The target was the bacterial immunity protein Imm6.

Target sequence: MRVVELCFMLTYSEAIFAQIKAQYKTQIRTALDECWSFLENKNKSGKDLYILLDDGTDFNGIFIYMQLDNDESNIPLWDNISYAIAATAKEAYLFEHQTQLPSALENIDSNLLDIFIENLEEINSNLYKCVEEIKKFAGNNHSFSKIAALNELGELGLIEL

Starting minibinder: RELTDEEAEELGDEYYEEVEEAIEEAIADIDDDDEDAIEEAILLVIYKWIHNISNTYELRDVPKLIRLVRR

Folding the sequences together gives this model.
């Protein structure tokens, strides 16, 4: 996945984070901040990011939290959050030249973006209507900054600043 | 490849039975009055199963599969 595509998914994941009503919101905040840290500074390993999905030993991770959440209206929100984190984790593994990836990450490609966008339409039409504008933002975001992404979402009316 | 709805349902039925059997085995020797120990044992089975799914399947299939065994 290209860094522009990661920026697109992480930007939208901030809007999703603002909307999702779930018990594990603090854990989502932490996971997204770790992903932004990699995008901005390349300072996280693939392993550092993958454990945000499934820590393997301490029974934490987005895959566990989504399974525990019984609110079916959250399904596309959880799915998109997990996709953004997984794509960022794969890029972090590739940045460090790792060739052995967790099975969930092996076949991530740009087709994931199409699924992500379909889920935006399921979440709400106001998110979906902004796809082309957020693509342009991500293509022009030279710093790949969380703060710039939040400002863009605020200008689009997708979050309150 | 992405699982069809029929393939996912079939795998879900198999995993549901496997998880139920593992839960019964995990709690078999725990005192029925020790609700915290029973809950912890059940969650451990669920967490190990999620870990196995995430290490076995592609990202597109993982959320579908972990939802097939609901609590």
């Amino acid at each position: 996945m290209r860094v522009v595509e990661l920026c697109f998914m992480l930007t939208y994941s901030e809007a999703i984070f603002a909307q999702i009503k779930a018990q594990y919101k603090t854990q989502i905040r932490t996971a997204l901040d770790e992903c932004w840290s990699f995008l901005e500074n390349k300072n996280k390993s693939g392993k550092d990011l993958y454990i945000l999905l499934d820590d393997g030993t301490d029974f934490n991770g987005i895959f566990i939290y989504m399974q525990l959440d019984n609110d079916e209206s959250n399904i596309p929100l959880w799915d998109n959050i997990s996709y953004a984190i997984a794509a960022t984790a794969k890029e972090a593994y590739l940045f460090e030249h790792q060739t052995q990836l967790p099975s969930a990450l092996e076949n991530i490609d740009s087709n994931l973006l199409d699924i992500f966008i379909e889920n935006l339409e399921e979440i709400n039409s106001n998110l979906y209507k902004c796809v082309e504008e957020i693509k342009k933002f991500a293509g022009n975001n030279h710093s790949f900054s969380k703060i710039a992404a939040l400002n863009e979402l605020g200008e689009l009316g997708l979050i309150e600043l | 490849r992405e699982l069809t709805d029929e393939e996912a349902e079939e795998l879900g039925d198999e995993y549901y039975e496997e998880v139920e059997e593992a839960i019964e085995e995990a709690i078999a020797d725990i005192d029925d009055d020790d609700e915290d120990a029973i809950e912890e044992a059940i969650l451990l089975v669920i967490y190990k199963w999620i870990h196995n799914i995430s290490n076995t399947y592609e990202l597109r299939d993982v959320p579908k599969l972990i939802r097939l065994v609901r609590r």

All structures and outcomes here came from prediction, and no binding was measured.

## Variant 1: L44A+E58L

L44A+E58L was disfavored by the calculation relative to the starting design, which remained the template (the best design so far). Binder L44 had packed against target F59, and binder E58 had hydrogen-bonded to target N107. Alanine offers less surface and leucine cannot form that bond, so either loss may have mattered. The variant could not be placed reliably on the target.

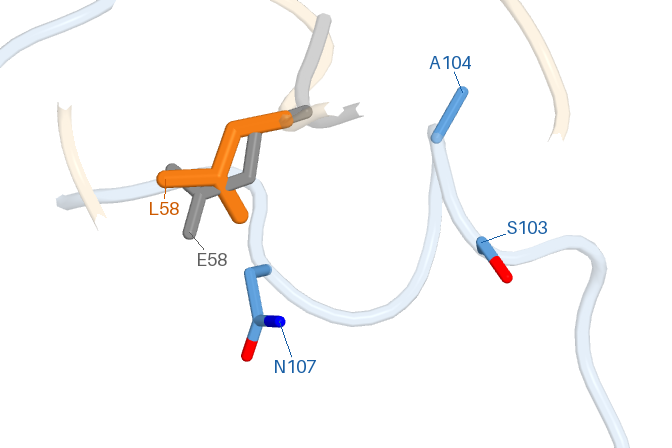
E58L is shown near target S103, A104 and N107, with the old side chain gray, the new one orange and target residues blue. The close-ups each come from a single predicted structure, whose polar contacts are dashed; the description keeps to bonds found in a majority of the models.

## Variant 2: R67A+R70M

The calculation disfavored R67A+R70M. In the template, binder R67 lay against target I75 and formed a salt bridge with target D79, whereas binder R70 only grazed target Q67. Losing the salt bridge seemed the likelier cost, although there was no dependable model of the new complex to check.

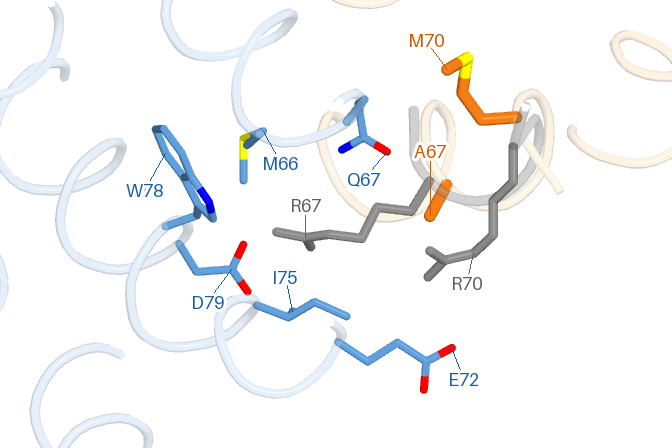
R67A+R70M is shown with target Q67, I75 and D79.

## Variant 3: L59F+V62E

L59F+V62E was disfavored, and its position on the target was uncertain. Binder L59 had sat in a hydrophobic pocket formed by target F63, Y83, A86, I108 and L112, with binder V62 also touching that F63. Phenylalanine may have crowded the pocket, or glutamate may have put an unpaired charge against a nonpolar surface.

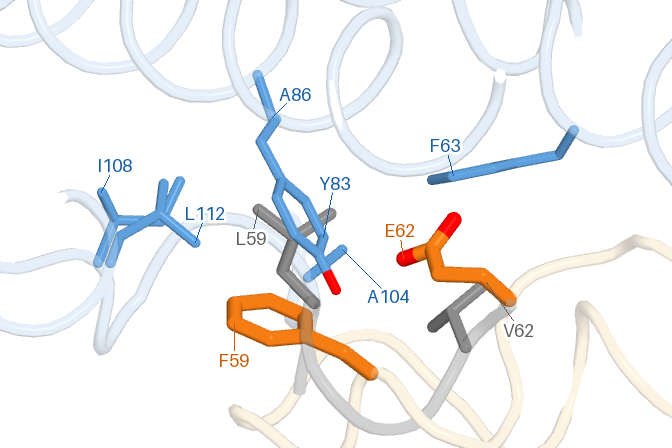
L59F+V62E is overlaid on the template's pose, among target F63, Y83, I108 and L112.

## Variant 4: Y57N+I66Q

With Y57N+I66Q, the design was disfavored. Binder Y57 had made a backbone-to-backbone hydrogen bond with target A104, which asparagine could in principle keep. Binder I66 had packed against target F63, M66 and Q67, a largely nonpolar patch that probably suited glutamine less well. No trustworthy pose emerged to test this reading.

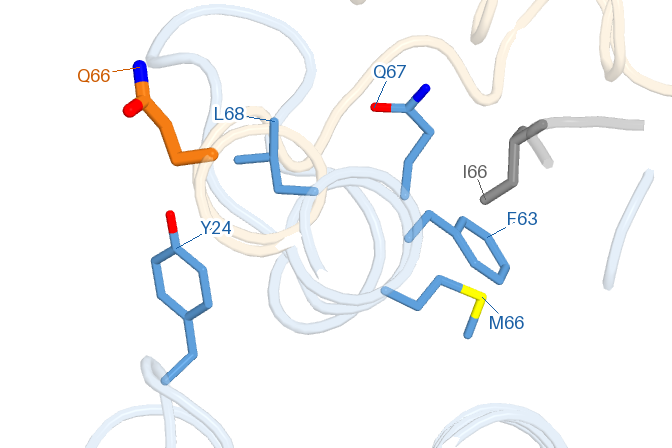
I66Q is laid onto the template's pose beside target F63, M66 and Q67.

## Variant 5: H51F+L59N

H51F+L59N was disfavored by the calculation, which found no convincing arrangement for the complex. Binder H51 had touched target D54 and G56 and hydrogen-bonded to the aspartate, a bond phenylalanine cannot supply. L59N meanwhile put a polar amide where leucine had filled the hydrophobic pocket. Either mutation could have been responsible.

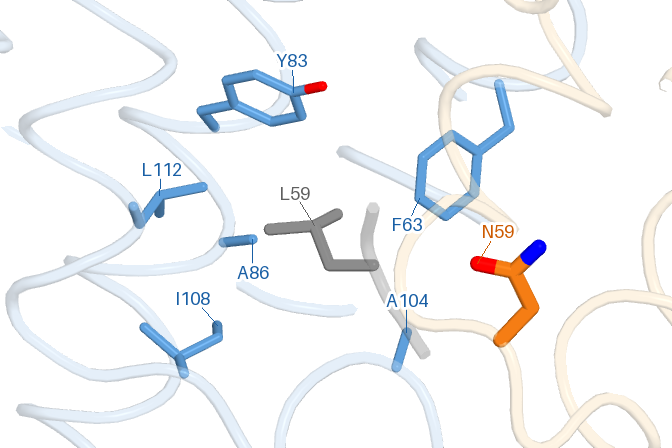
L59N is superimposed on the template's pose among target F63, Y83, A86 and L112.

## Variant 6: R60Q+R67Y

The pair R60Q+R67Y was disfavored. Binder R60 and R67, both on helix 3, had formed salt bridges with target D109 and D79 while resting against target I115 and I75, respectively. Removing both positive charges plausibly spoiled the match to this acidic surface, but the new contacts could not be established.

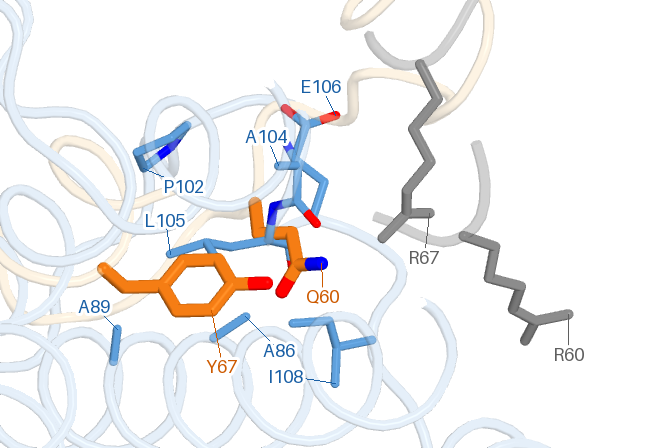
R60Q+R67Y is overlaid on the template's pose, with target A86, A104 and I108 among the residues drawn.

## Variant 7: H51N+R70G

H51N+R70G was neither favored nor disfavored, so the template stayed. Binder N51 only brushed target D54 and G56 and lacked the histidine's hydrogen bond, while binder G70 gained a hydrogen bond from its backbone to target Q67. Either the changes offset each other or neither mattered much.

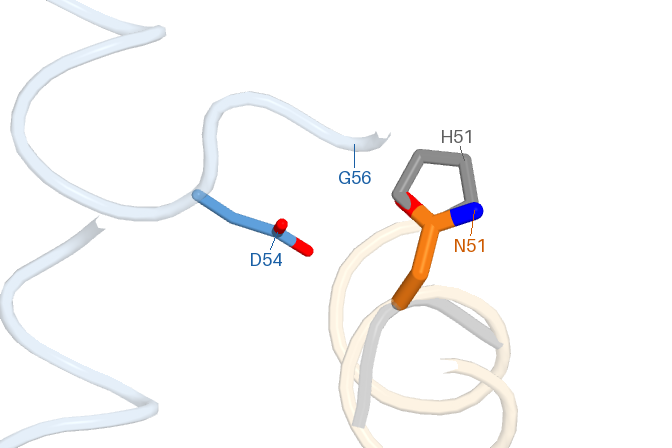
H51N is shown next to target D54 and G56.

## Variant 8: I50L+R71M

The calculation disfavored I50L+R71M and gave no reliable complex. Binder I50 had nestled against target F63, I64 and Q67, whereas the binder's terminal R71 scarcely reached target L68. That made I50L the stronger suspect: leucine is similarly hydrophobic but branches differently, which can matter in a close fit.

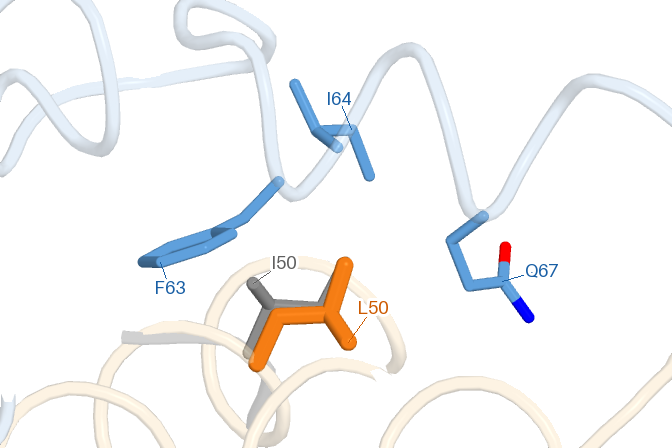
I50L is shown with target F63, I64 and Q67.

## Variant 9: L59Y+R60M

L59Y+R60M was disfavored, with its docking left unresolved. Tyrosine may have been too large or too polar for the pocket that had held binder L59, and methionine could not keep the salt bridge from binder R60 to target D109. The result agreed with earlier variants at both positions without separating their effects.

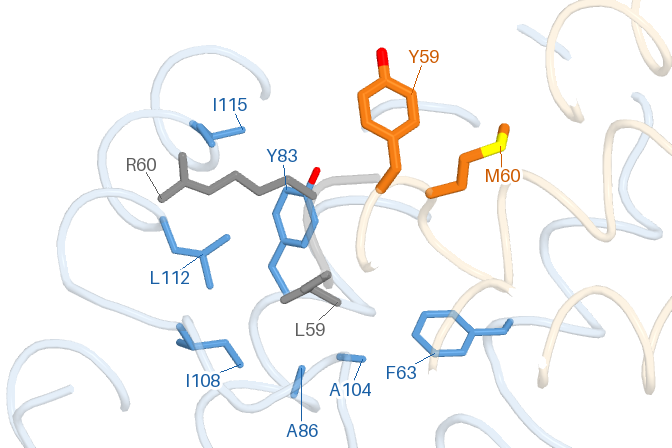
L59Y+R60M is laid onto the template's pose near target F63, Y83, L112 and I115.

## Variant 10: L44R+Y47V

L44R+Y47V was favored by the calculation and became the template. Both helix 2 positions kept their partners: binder R44 lay against target F59, and binder V47 against target F59 and I64. In addition, binder L43 now reached target F59. The smaller valine may have let the helix settle more closely, while arginine's aliphatic stem could stand in for leucine, but neither mutation was tested alone.

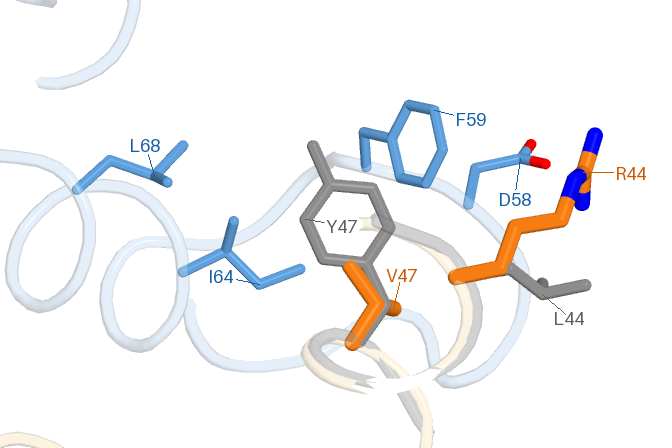
L44R+Y47V is shown with target D58, F59, I64 and L68.

## Variant 11: I46Y+P63I

The calculation strongly favored I46Y+P63I, and both mutations joined L44R+Y47V in the template. Binder Y46 packed against target Q67, which isoleucine had hardly reached. Binder P63 had contacted target M66 and D79; its replacement kept the methionine and exchanged the aspartate for target Y83. Elsewhere, binder L43 added packing with target I64 and L68, and binder S54 with target D54.

Isoleucine plausibly suited the methionine and aromatic ring better, and removing proline may have steadied helix 3. The tyrosine's longer reach could also have contributed.

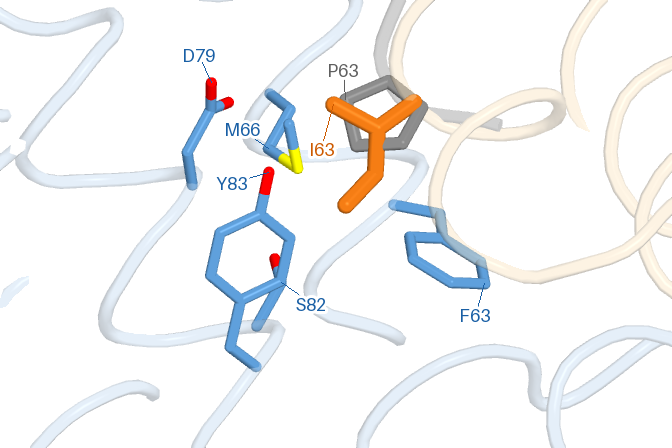
P63I is shown among target M66, D79 and Y83.

## Variant 12: I63V+R70H

I63V+R70H came out about level with the new template and was not kept. Binder V63 retained target M66 and Y83 and also touched D79, suggesting that a smaller branched side chain sufficed. In this template, binder R70 had packed against target Q67 and hydrogen-bonded to the backbone of target M66 and D69. Histidine bonded instead to target N70 and the Q67 backbone, while binder I50 lost contact with that glutamine.

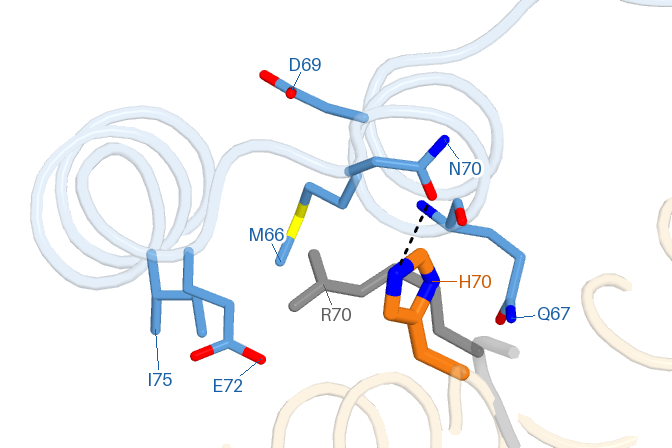
R70H is shown near target M66, Q67, D69 and N70.

## Variant 13: Y57E+R67P

Y57E+R67P was strongly disfavored, and no credible bound structure resulted. Proline could not reproduce the salt bridge from binder R67 to target D79, and it probably distorted helix 3 too. Binder Y57 had bonded to target A104 through its backbone, so the contacts gave no clear indication of what glutamate did.

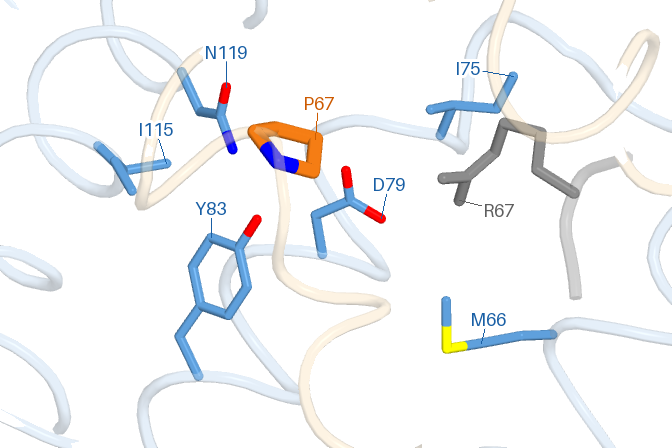
R67P is superimposed on the template's pose near target M66, I75 and D79.

## Variant 14: Y46R+V69I

The calculation was indifferent to Y46R+V69I, leaving the template unchanged. Binder R46 only skimmed target Q67, where tyrosine had packed, and binder position 69 stayed marginal. Binder I66 traded packing on that glutamine for a backbone hydrogen bond. Binder L43 lost target I64, and binder S54 lost its backbone bond to target A104. The tie suggested that tyrosine was not essential at position 46.

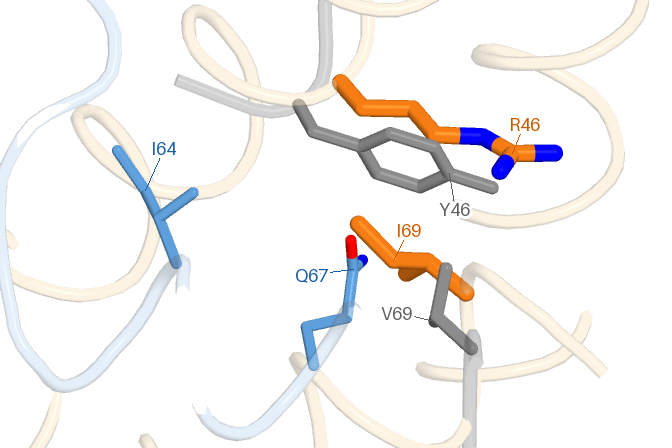
Y46R+V69I is shown with target I64 and Q67.

## Variant 15: R44F+I66V

R44F+I66V made no clear difference and was set aside. Binder F44 rested on target F59 as arginine had. Binder V66 preserved the packing with target F63, M66 and Q67 and added a backbone hydrogen bond to the glutamine, which binder I50 no longer packed against. Unlike the earlier I66Q, this mutation kept the position nonpolar, perhaps explaining why it was tolerated.

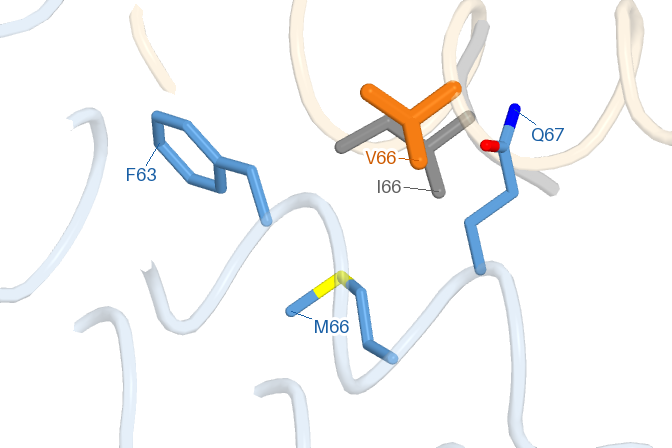
I66V is shown against target F63, M66 and Q67.

## Variant 16: L43M+T56L

L43M+T56L was neither favored nor disfavored, and the template stood. Binder M43 held on to target F59 and L68 but lost I64, while binder L56, like threonine, hardly met target S103. Binder R60 gained packing with target Y83, and binder I50, S54 and I66 each lost some. These shifts apparently had little net effect.

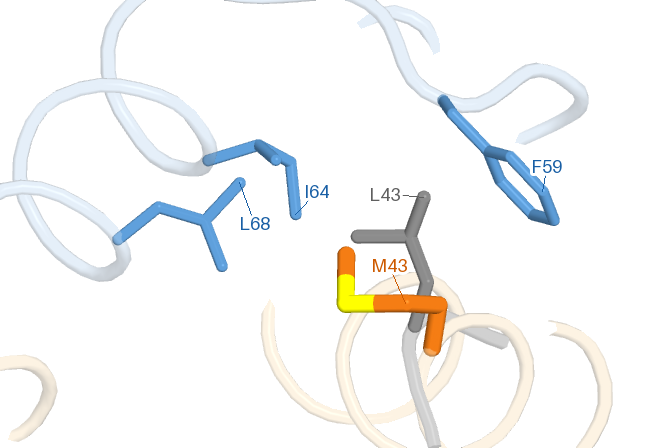
L43M is shown with target F59, I64 and L68.

## Variant 17: R1N+N55K

The calculation disfavored R1N+N55K. Binder R1 had glanced off target N107, and asparagine made no consistent contact. Binder K55 kept the backbone hydrogen bond to target S103, though binder L43 lost its packing with target I64. Such small changes did not readily explain the outcome.

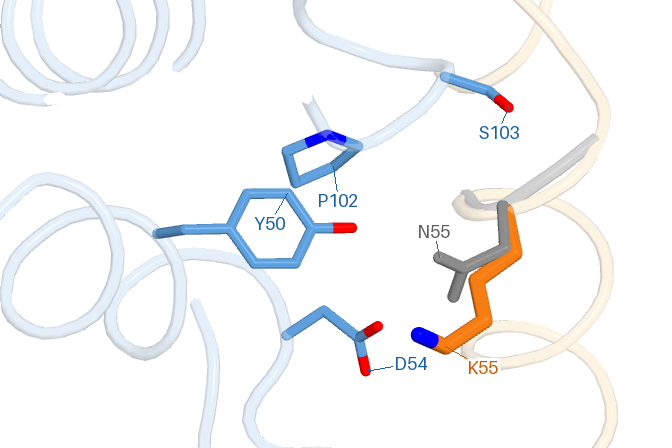
N55K is shown near target Y50, D54, P102 and S103.

## Variant 18: R1S+R44I

R1S+R44I roughly matched the template and was not adopted. Binder I44 packed against target F59, as arginine had, and binder S1 lost the faint contact with target N107. Because losing binder R1 was tolerated here, N55K became the likelier cause of the previous result.

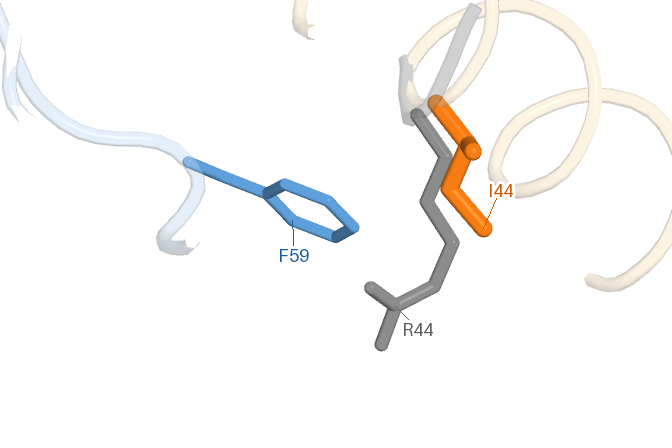
R44I is shown beside target F59.

## The best design

The best design overall was variant 11, carrying L44R+I46Y+Y47V+P63I. The calculation strongly favored it over the start and predicted its interface with confidence.

Final sequence: RELTDEEAEELGDEYYEEVEEAIEEAIADIDDDDEDAIEEAILRVYVKWIHNISNTYELRDVIKLIRLVRR

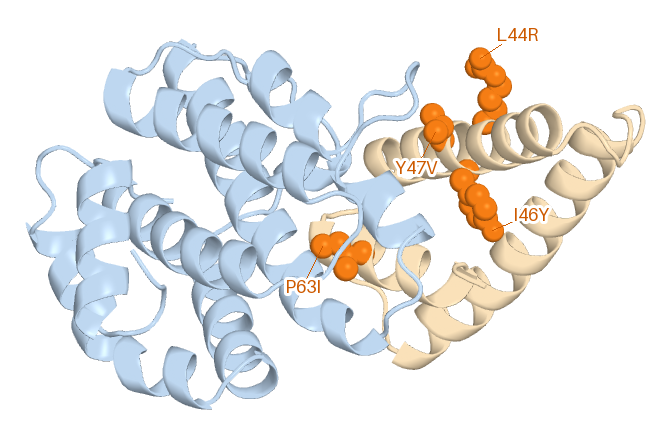
The whole final complex is shown with the target pale blue, the binder pale orange and the side chains of L44R+I46Y+Y47V+P63I as orange spheres.

## What Imm6 wanted from a binder

The predictions favored a core of aliphatic side chains, although paired mutations left individual preferences as inferences. Binder L59 filled the target's hydrophobic pocket, binder I50, V62 and I66 surrounded target F63, and isoleucine or valine at binder position 63 met target M66 and Y83. Valine also served at binder position 66. Binder L43 and V47 covered target F59 and I64, while arginine, phenylalanine and isoleucine at binder position 44 all offered enough surface to reach that F59.

Around this core, the favored designs kept binder R67 paired with target D79, binder R60 against target I115, and backbone hydrogen bonds from binder S54, N55, Y57 and L59 to target S103 and A104. Binder positions 46, 51, 56, 69 and 70 accepted some change.

The predictions argued against aromatic or polar replacements for binder L59, polar side chains at binder positions 62 and 66, and removal of binder R60 or R67, especially with proline at 67. Alanine at binder position 44, leucine at 50, lysine at 55 and replacements for binder Y57 also warranted caution.